# Reading an antibody interface with the toxin RelE

The starting design is an antibody Fv that sits across a largely helical face of RelE, a bacterial addiction module toxin. All structures and binding effects described here are computed predictions, not measurements.

Target sequence: MSRVREIVRSTQFKRDFKKISASGRYSVSDFLEVVNLLAHDIPLPQKNRDHALTGEWKGFRECHIKPDWLLIYEKPQGQLILVLARTGSHSELF

Starting design: VH: QITLKESGPTLVKPTQTLTLTCTVSGFSLTDHQVHWIRQPPGKALEWLGVIFSWGYIVYNAAFMSRLTITKDNSKNQVVLTMNNMDPVDTATYYCARDGGGGGILGYWGQGTLVTVSS VL: DIQMTQSPSSLSASVGDRVTITCKASQDILLGVAWYQQKPGKAPKLLIYDASKRFTGVPDRFSGSGYGTDFTFTISSLQPEDIATYFCQQYLLLPSTFGQGTKLEIK

In silico complex, binder last:
Amino acid sequence: MSRVREIVRSTQFKRDFKKISASGRYSVSDFLEVVNLLAHDIPLPQKNRDHALTGEWKGFRECHIKPDWLLIYEKPQGQLILVLARTGSHSELF
Amino acid sequence: QITLKESGPTLVKPTQTLTLTCTVSGFSLTDHQVHWIRQPPGKALEWLGVIFSWGYIVYNAAFMSRLTITKDNSKNQVVLTMNNMDPVDTATYYCARDGGGGGILGYWGQGTLVTVSS
Amino acid sequence: DIQMTQSPSSLSASVGDRVTITCKASQDILLGVAWYQQKPGKAPKLLIYDASKRFTGVPDRFSGSGYGTDFTFTISSLQPEDIATYFCQQYLLLPSTFGQGTKLEIK
């Protein structure tokens, strides 16, 4: 029996997503598919290169929607939520 | 050139098991996900489940106790099995492929009406 | 599950009219909405995805807009071949869920 995480968006993510969706460069449906997998705790396929972050982002993870389209997210311990922290290109986020 | 076709029985008695086969053409099951959806007469569509390209399966919780989805990549077939059929399960059953990402349903089979009655 | 509430349930309009149909999601689904056309006895056809993008081969008289919970589908100039039932789908979370449909008729 699978449970679904509540999706919580940071203020910065809302701005990031609005910018990406307005650009028209990528299909938003690709992004929504990855969020769906994460919310259902379905393992991401290898192409998404999901991995833990370190340093100031300790506790967060990063995955690739596309080679230069990143999602930074967190699944806080003991909570059934998915926090969408940031999204965008490498240069925009780092 | 992308096609999907549902096949199987059109009449099933209550308590029997329904088996439907979706035969696909024009794409590989290792590259795309296939969904099963049904539509009771005059009612909204109901999503039953998905089998992802890498083989992971998600079922609608409302049906998961009696629902099985499998596939054979080499035969281009996706199979739906639903146990313990009831008259309320009377519907047109569809298989559908993603439209290029996510759960958008870009390509549909013609559907098959399955009637469940004594 | 996310409920999709679609309105109106039926609609009658003349050729050339602008037709508007709405869907409201029970929770925020970002841009995760698609719109389908279904003719009697036929499978649905995808028209719009990601709230506003036309699928391959879809005429530009079909459009969509919205974000979050409120979504709109528009036919800018109704054609005789547009007689069908139209419905929305959310695909942000599983199970994917659908509106009840809007039956569109020509006067």

Numbering runs sequentially along each chain, without an antibody numbering scheme. Binder residues are marked heavy or light; all others belong to the target.

At the center, heavy Q33 and the backbone of heavy G102 hydrogen-bond to target E33. To one side, CDR-H2 covers target L37, I42, P43 and P45. On the other, light D28 forms a salt bridge with target R9, and CDR-L2 holds the stretch from Y26 to S29. CDR-L3 lies along the helical residues L32, N36 and H40.

Each mutant is compared with the baseline, meaning the best design so far.

## 1. Heavy G102->K

Heavy G102, in CDR-H3, bonds to target E33 through its backbone. With lysine here, the binder is predicted to hold RelE less avidly than the baseline, so glycine stays.

The lysine rests against E33, and its backbone bonds to S29 instead. Heavy Q33 loses its bond to E33 and light L93 leaves V4, although heavy M64 gains contact with M1. A positive charge near glutamate looks attractive, but fitting the side chain probably disturbs the existing hydrogen bonds.

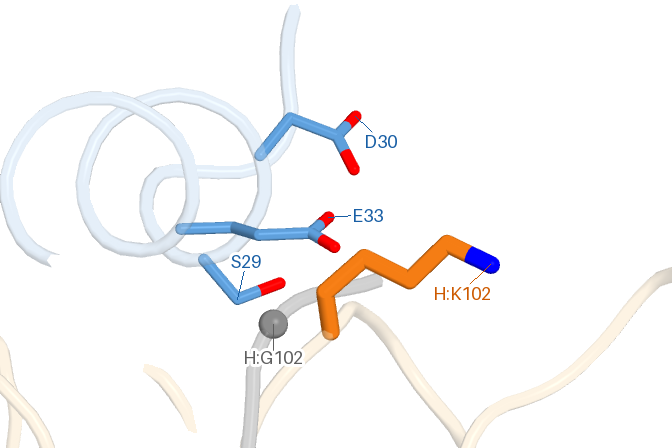
Heavy G102->K, with the old residue in gray, the new one in orange, and target S29, D30 and E33 in blue. The close-ups each come from a single predicted structure, whose polar contacts are dashed; the text follows the consensus of the predictions, so the two can differ.

## 2. Light L30->M

Light L30, in CDR-L1, lies against target R9, F17 and L32. Given methionine, improved binding is expected, and this mutant becomes the baseline.

Methionine keeps R9 and trades F17 and L32 for F31. Its longer, unbranched side chain may settle into this patch more comfortably than leucine does.

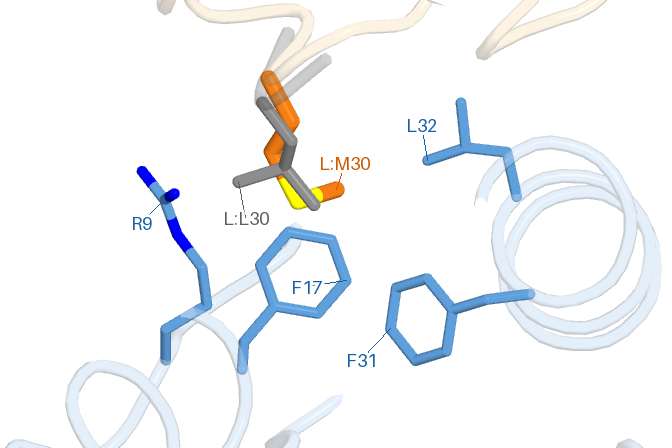
Light L30->M beside target R9, F17, F31 and L32.

## 3. Light M30->F

Phenylalanine replaces light M30, which touches target R9 and F31. The replacement is modelled as binding-neutral, and methionine remains.

The ring keeps both contacts and adds I7, L32 and L84. Both residues reach F31, which may be what matters, but the wider contact brings no evident benefit.

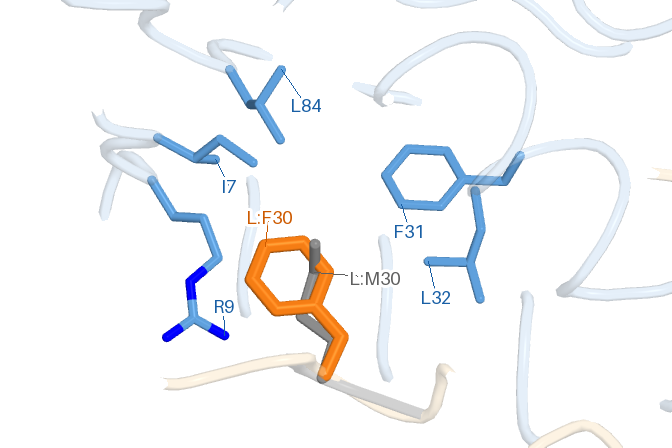
Light M30->F among target I7, R9, F31, L32 and L84.

## 4. Heavy G102->K

Lysine again replaces heavy G102, whose backbone bonds to target E33, now with light M30 present. This binder is expected to be less avid than the baseline and is set aside.

The backbone bond gives way to simple contact with E33. Light D50 gains a hydrogen bond to S27 and light Y91 meets S29, but these apparently cannot repay the cost of displacing glycine.

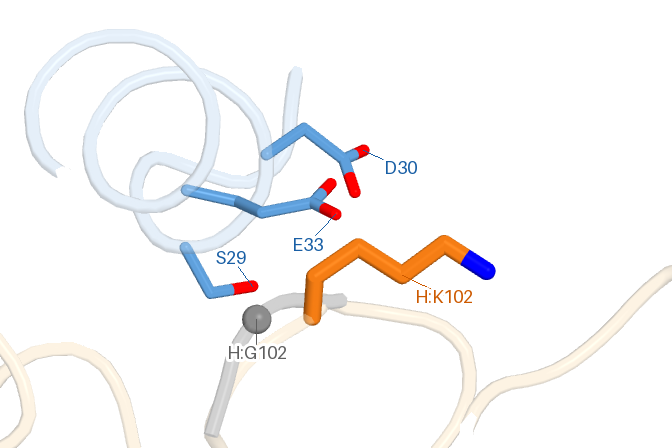
Heavy G102->K near target S29, D30 and E33.

## 5. Light S96->F

Light S96, in CDR-L3, has no lasting contact with the target. With phenylalanine, predicted binding improves, and the replacement joins the baseline.

The ring only grazes N36. Elsewhere, the backbone of light L94 gains a bond to N36, light Y91 meets S29, and light D50 bonds to S27. The benefit may be indirect, with the ring bracing its own loop. The latter two contacts also appear in mutant 4, so they alone are a weak explanation.

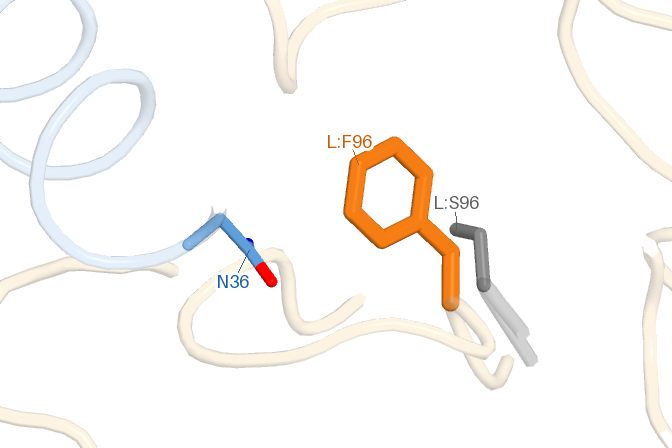
Light S96->F with target N36.

## 6. Light L94->F

Light L94, also in CDR-L3, leans on target H40 and bonds to N36 and H40 through its backbone. Phenylalanine is computed to favor binding and is carried forward.

The new residue lies against both N36 and H40, keeping only the backbone bond to N36. Light L93 gains contact with N36 and heavy F52 with E33, while heavy G102 loses its bond to E33. A broad aromatic face plausibly covers this part of the helix well enough to outweigh the lost bonds.

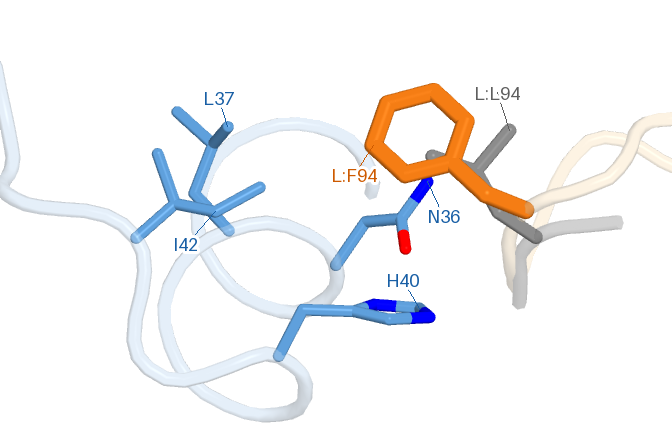
Light L94->F alongside target N36, L37, H40 and I42.

## 7. Heavy G102->Y

Heavy G102 now only brushes target S29, D30 and E33. The tyrosine mutant is predicted to bind less avidly, leaving the baseline unchanged.

Tyrosine contacts L32, E33 and N36 and hydrogen-bonds to N36, but heavy Q33 and heavy F52 both lose hold of E33. Together with the lysine results, this suggests that a large side chain here disrupts the fit around E33.

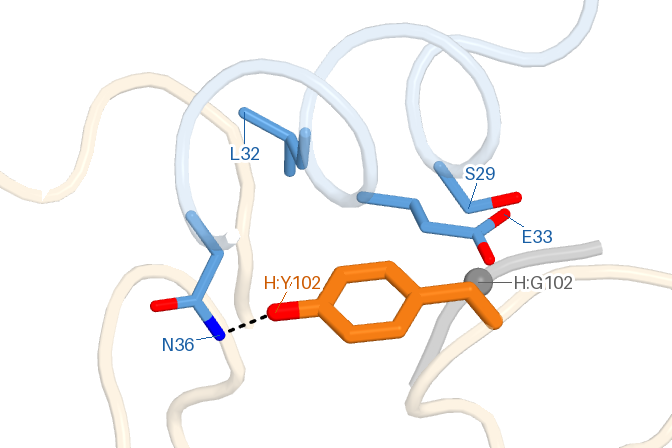
Heavy G102->Y with target S29, L32, E33 and N36.

## 8. Light K53->T

Light K53, in CDR-L2, hydrogen-bonds to the backbone of target Y26. Given threonine, expected binding is essentially unaltered, and lysine is kept.

The shorter side chain makes no persistent target contact. The lysine's bond is probably worth little, as is common when water can substitute for a partner.

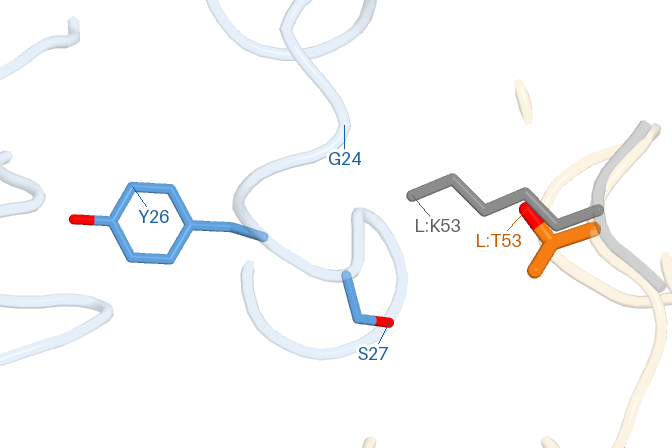
Light K53->T near target G24, Y26 and S27.

## 9. Light D50->W

Light D50, in CDR-L2, touches target V28 and hydrogen-bonds to S27 and the backbone of V28 and S29. Tryptophan disfavors binding in the prediction, so aspartate stays.

The indole meets F17, V28 and L32 but makes none of those bonds. Light L31 also loses F17 and V28, and light K53 loses Y26. A small carboxylate likely suits the exposed backbone amides at the start of this helix, whereas tryptophan cannot accept their bonds and seems to crowd its neighbors.

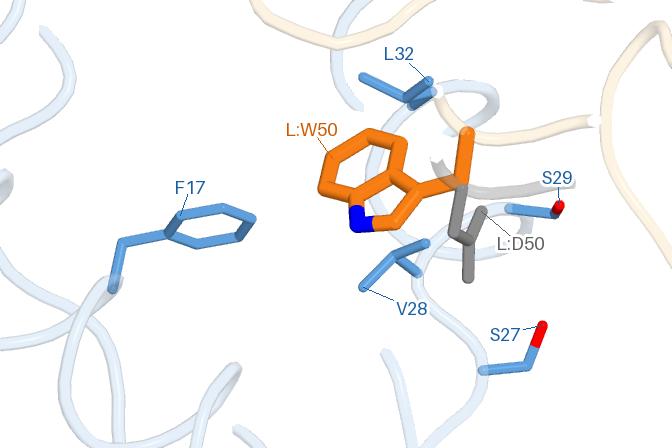
Light D50->W among target F17, S27, V28, S29 and L32.

## 10. Heavy G100->E

Heavy G100, in CDR-H3, makes only glancing contact with target D30. The glutamate mutant is expected to bind about as avidly as the baseline and is not adopted.

Its backbone bonds to S27 and S29, and heavy I104 gains contact with S29. These gains may be offset by placing a negative charge near D30.

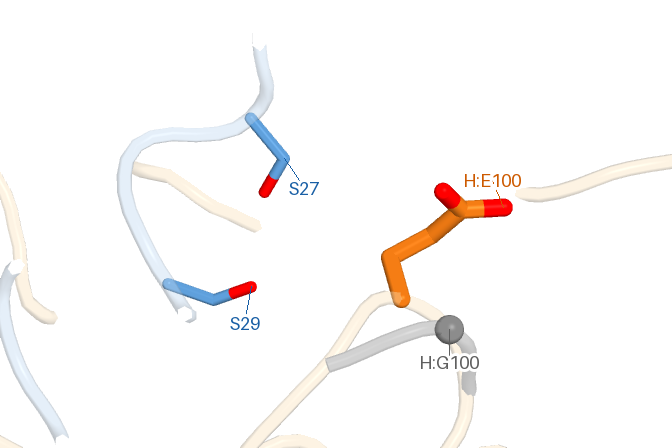
Heavy G100->E beside target S27 and S29.

## 11. Heavy Y56->R

Heavy Y56, in CDR-H2, rests on target I42. With arginine, modelled binding is much the same, and tyrosine remains.

Arginine also rests on I42, while heavy I104 picks up S29. The hydrocarbon part of arginine can presumably stand in for the ring.

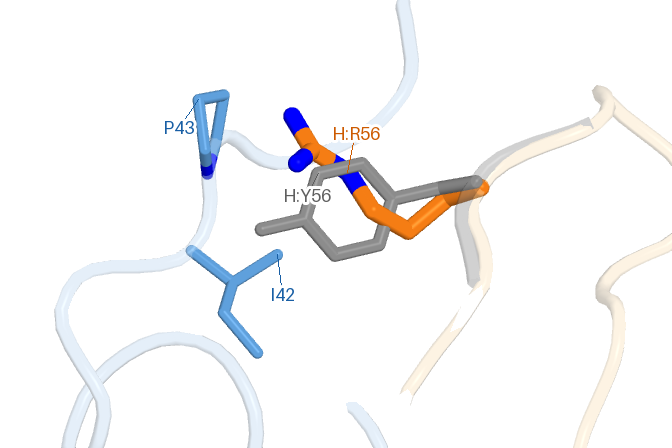
Heavy Y56->R with target I42 and P43.

## 12. Heavy G101->T

Heavy G101, in CDR-H3, bonds to target S29 through its backbone. Threonine is predicted to be binding-neutral, so the baseline keeps glycine.

Threonine preserves that bond, touches S27 and adds hydrogen bonds to S27 and S29. The backbones of heavy G102 and heavy G103 bond to D30 and E33 respectively, and light D50 meets S29, while heavy F52 loses E33. The new polar bonds may do little more than replace bonds to water.

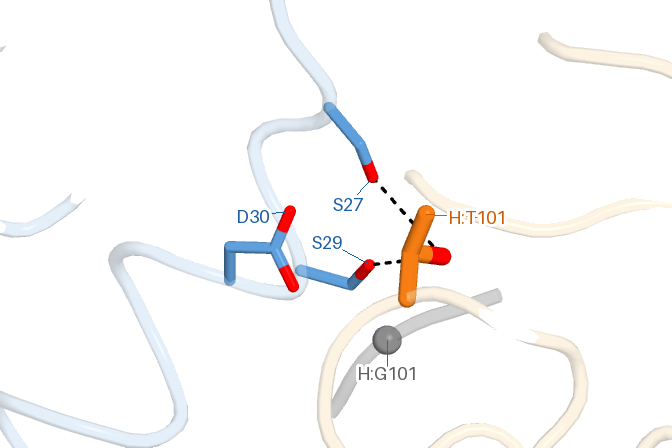
Heavy G101->T near target S27, S29 and D30.

## 13. Heavy Y56->F

This replacement removes the hydroxyl from heavy Y56, which contacts target I42. The mutant is computed to bind about as well as the baseline, which stands.

Phenylalanine keeps the I42 contact, suggesting that the hydroxyl contributes little.

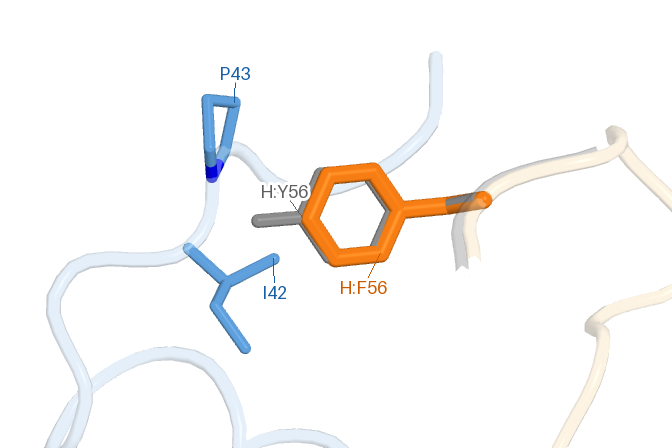
Heavy Y56->F beside target I42 and P43.

## 14. Heavy W54->Y

Heavy W54, in CDR-H2, spans target L37 and P45. Given tyrosine, no clear change in binding is expected, and tryptophan is retained.

The smaller ring keeps P45 but gives up L37. That loss may be tolerable because heavy F52 also covers L37.

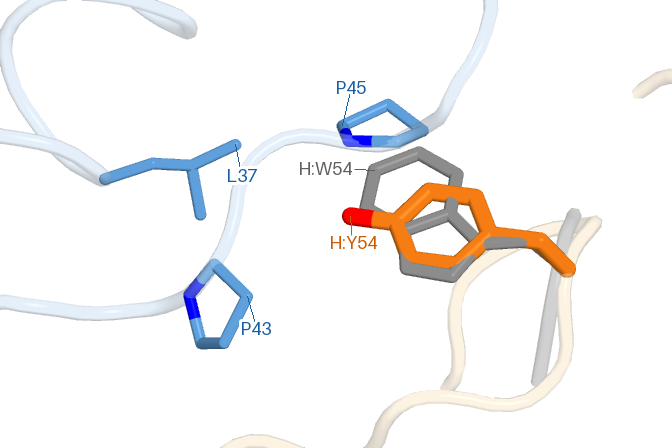
Heavy W54->Y with target L37, P43 and P45.

## 15. Light K53->M

Methionine replaces light K53, removing the amine that bonds to the backbone of target Y26. The modelled effect on binding is neutral, and lysine stays.

Like threonine, methionine finds no stable target contact, which supports the inference that this bond is dispensable.

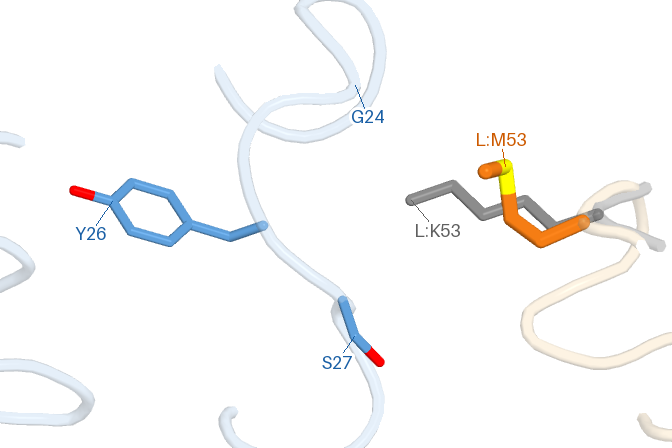
Light K53->M near target G24, Y26 and S27.

## 16. Heavy Y56->V

Valine replaces the ring of heavy Y56, which lies on target I42. This binder is predicted to be about as avid as the baseline and is not carried forward.

Valine scarcely reaches I42. Since arginine, phenylalanine and valine all fare like tyrosine, this contact probably carries little weight.

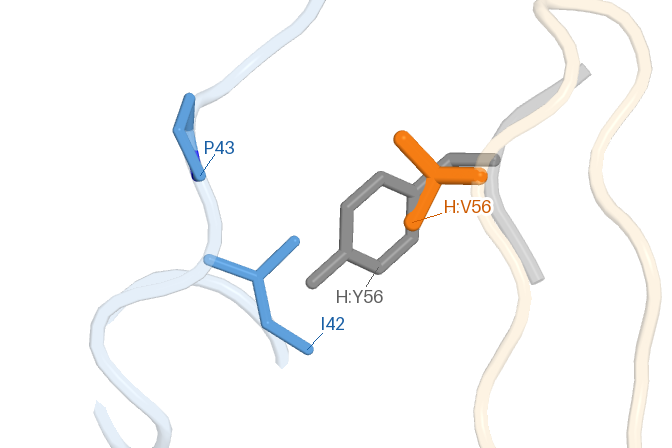
Heavy Y56->V alongside target I42 and P43.

## What RelE wants from a binder

The best design of the series combines light L30->M, light S96->F and light L94->F. Its predicted binding is far better than that of the start, and its interface is modelled with confidence.

Final design: VH: QITLKESGPTLVKPTQTLTLTCTVSGFSLTDHQVHWIRQPPGKALEWLGVIFSWGYIVYNAAFMSRLTITKDNSKNQVVLTMNNMDPVDTATYYCARDGGGGGILGYWGQGTLVTVSS VL: DIQMTQSPSSLSASVGDRVTITCKASQDIMLGVAWYQQKPGKAPKLLIYDASKRFTGVPDRFSGSGYGTDFTFTISSLQPEDIATYFCQQYLLFPFTFGQGTKLEIK

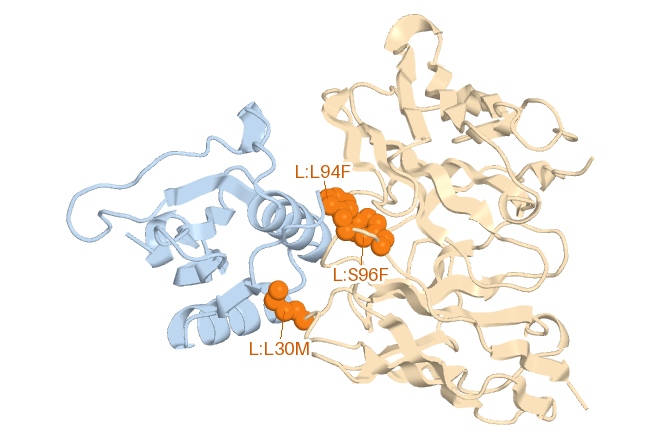
The final complex, with the target in pale blue, the binder in pale orange, and side chains that differ from the start as orange spheres.

The predictions favor hydrophobic side chains at selected light-chain positions: methionine or phenylalanine at light 30 beside target R9, phenylalanine at light 94 over N36 and H40, and phenylalanine at light 96, perhaps as a loop support. They also favor keeping aspartate at light 50 against target S27 to S29, and glycine at heavy 102 near E33. The bond from heavy Q33 to E33 and the salt bridge from light D28 to R9 are present in the final model, though neither position is varied.

Light 53 and heavy 54, 56, 100 and 101 tolerate the replacements tried without predicted gain. What the predictions disfavor is bulk at heavy 102 or light 50, where new contacts come at the expense of existing hydrogen bonds.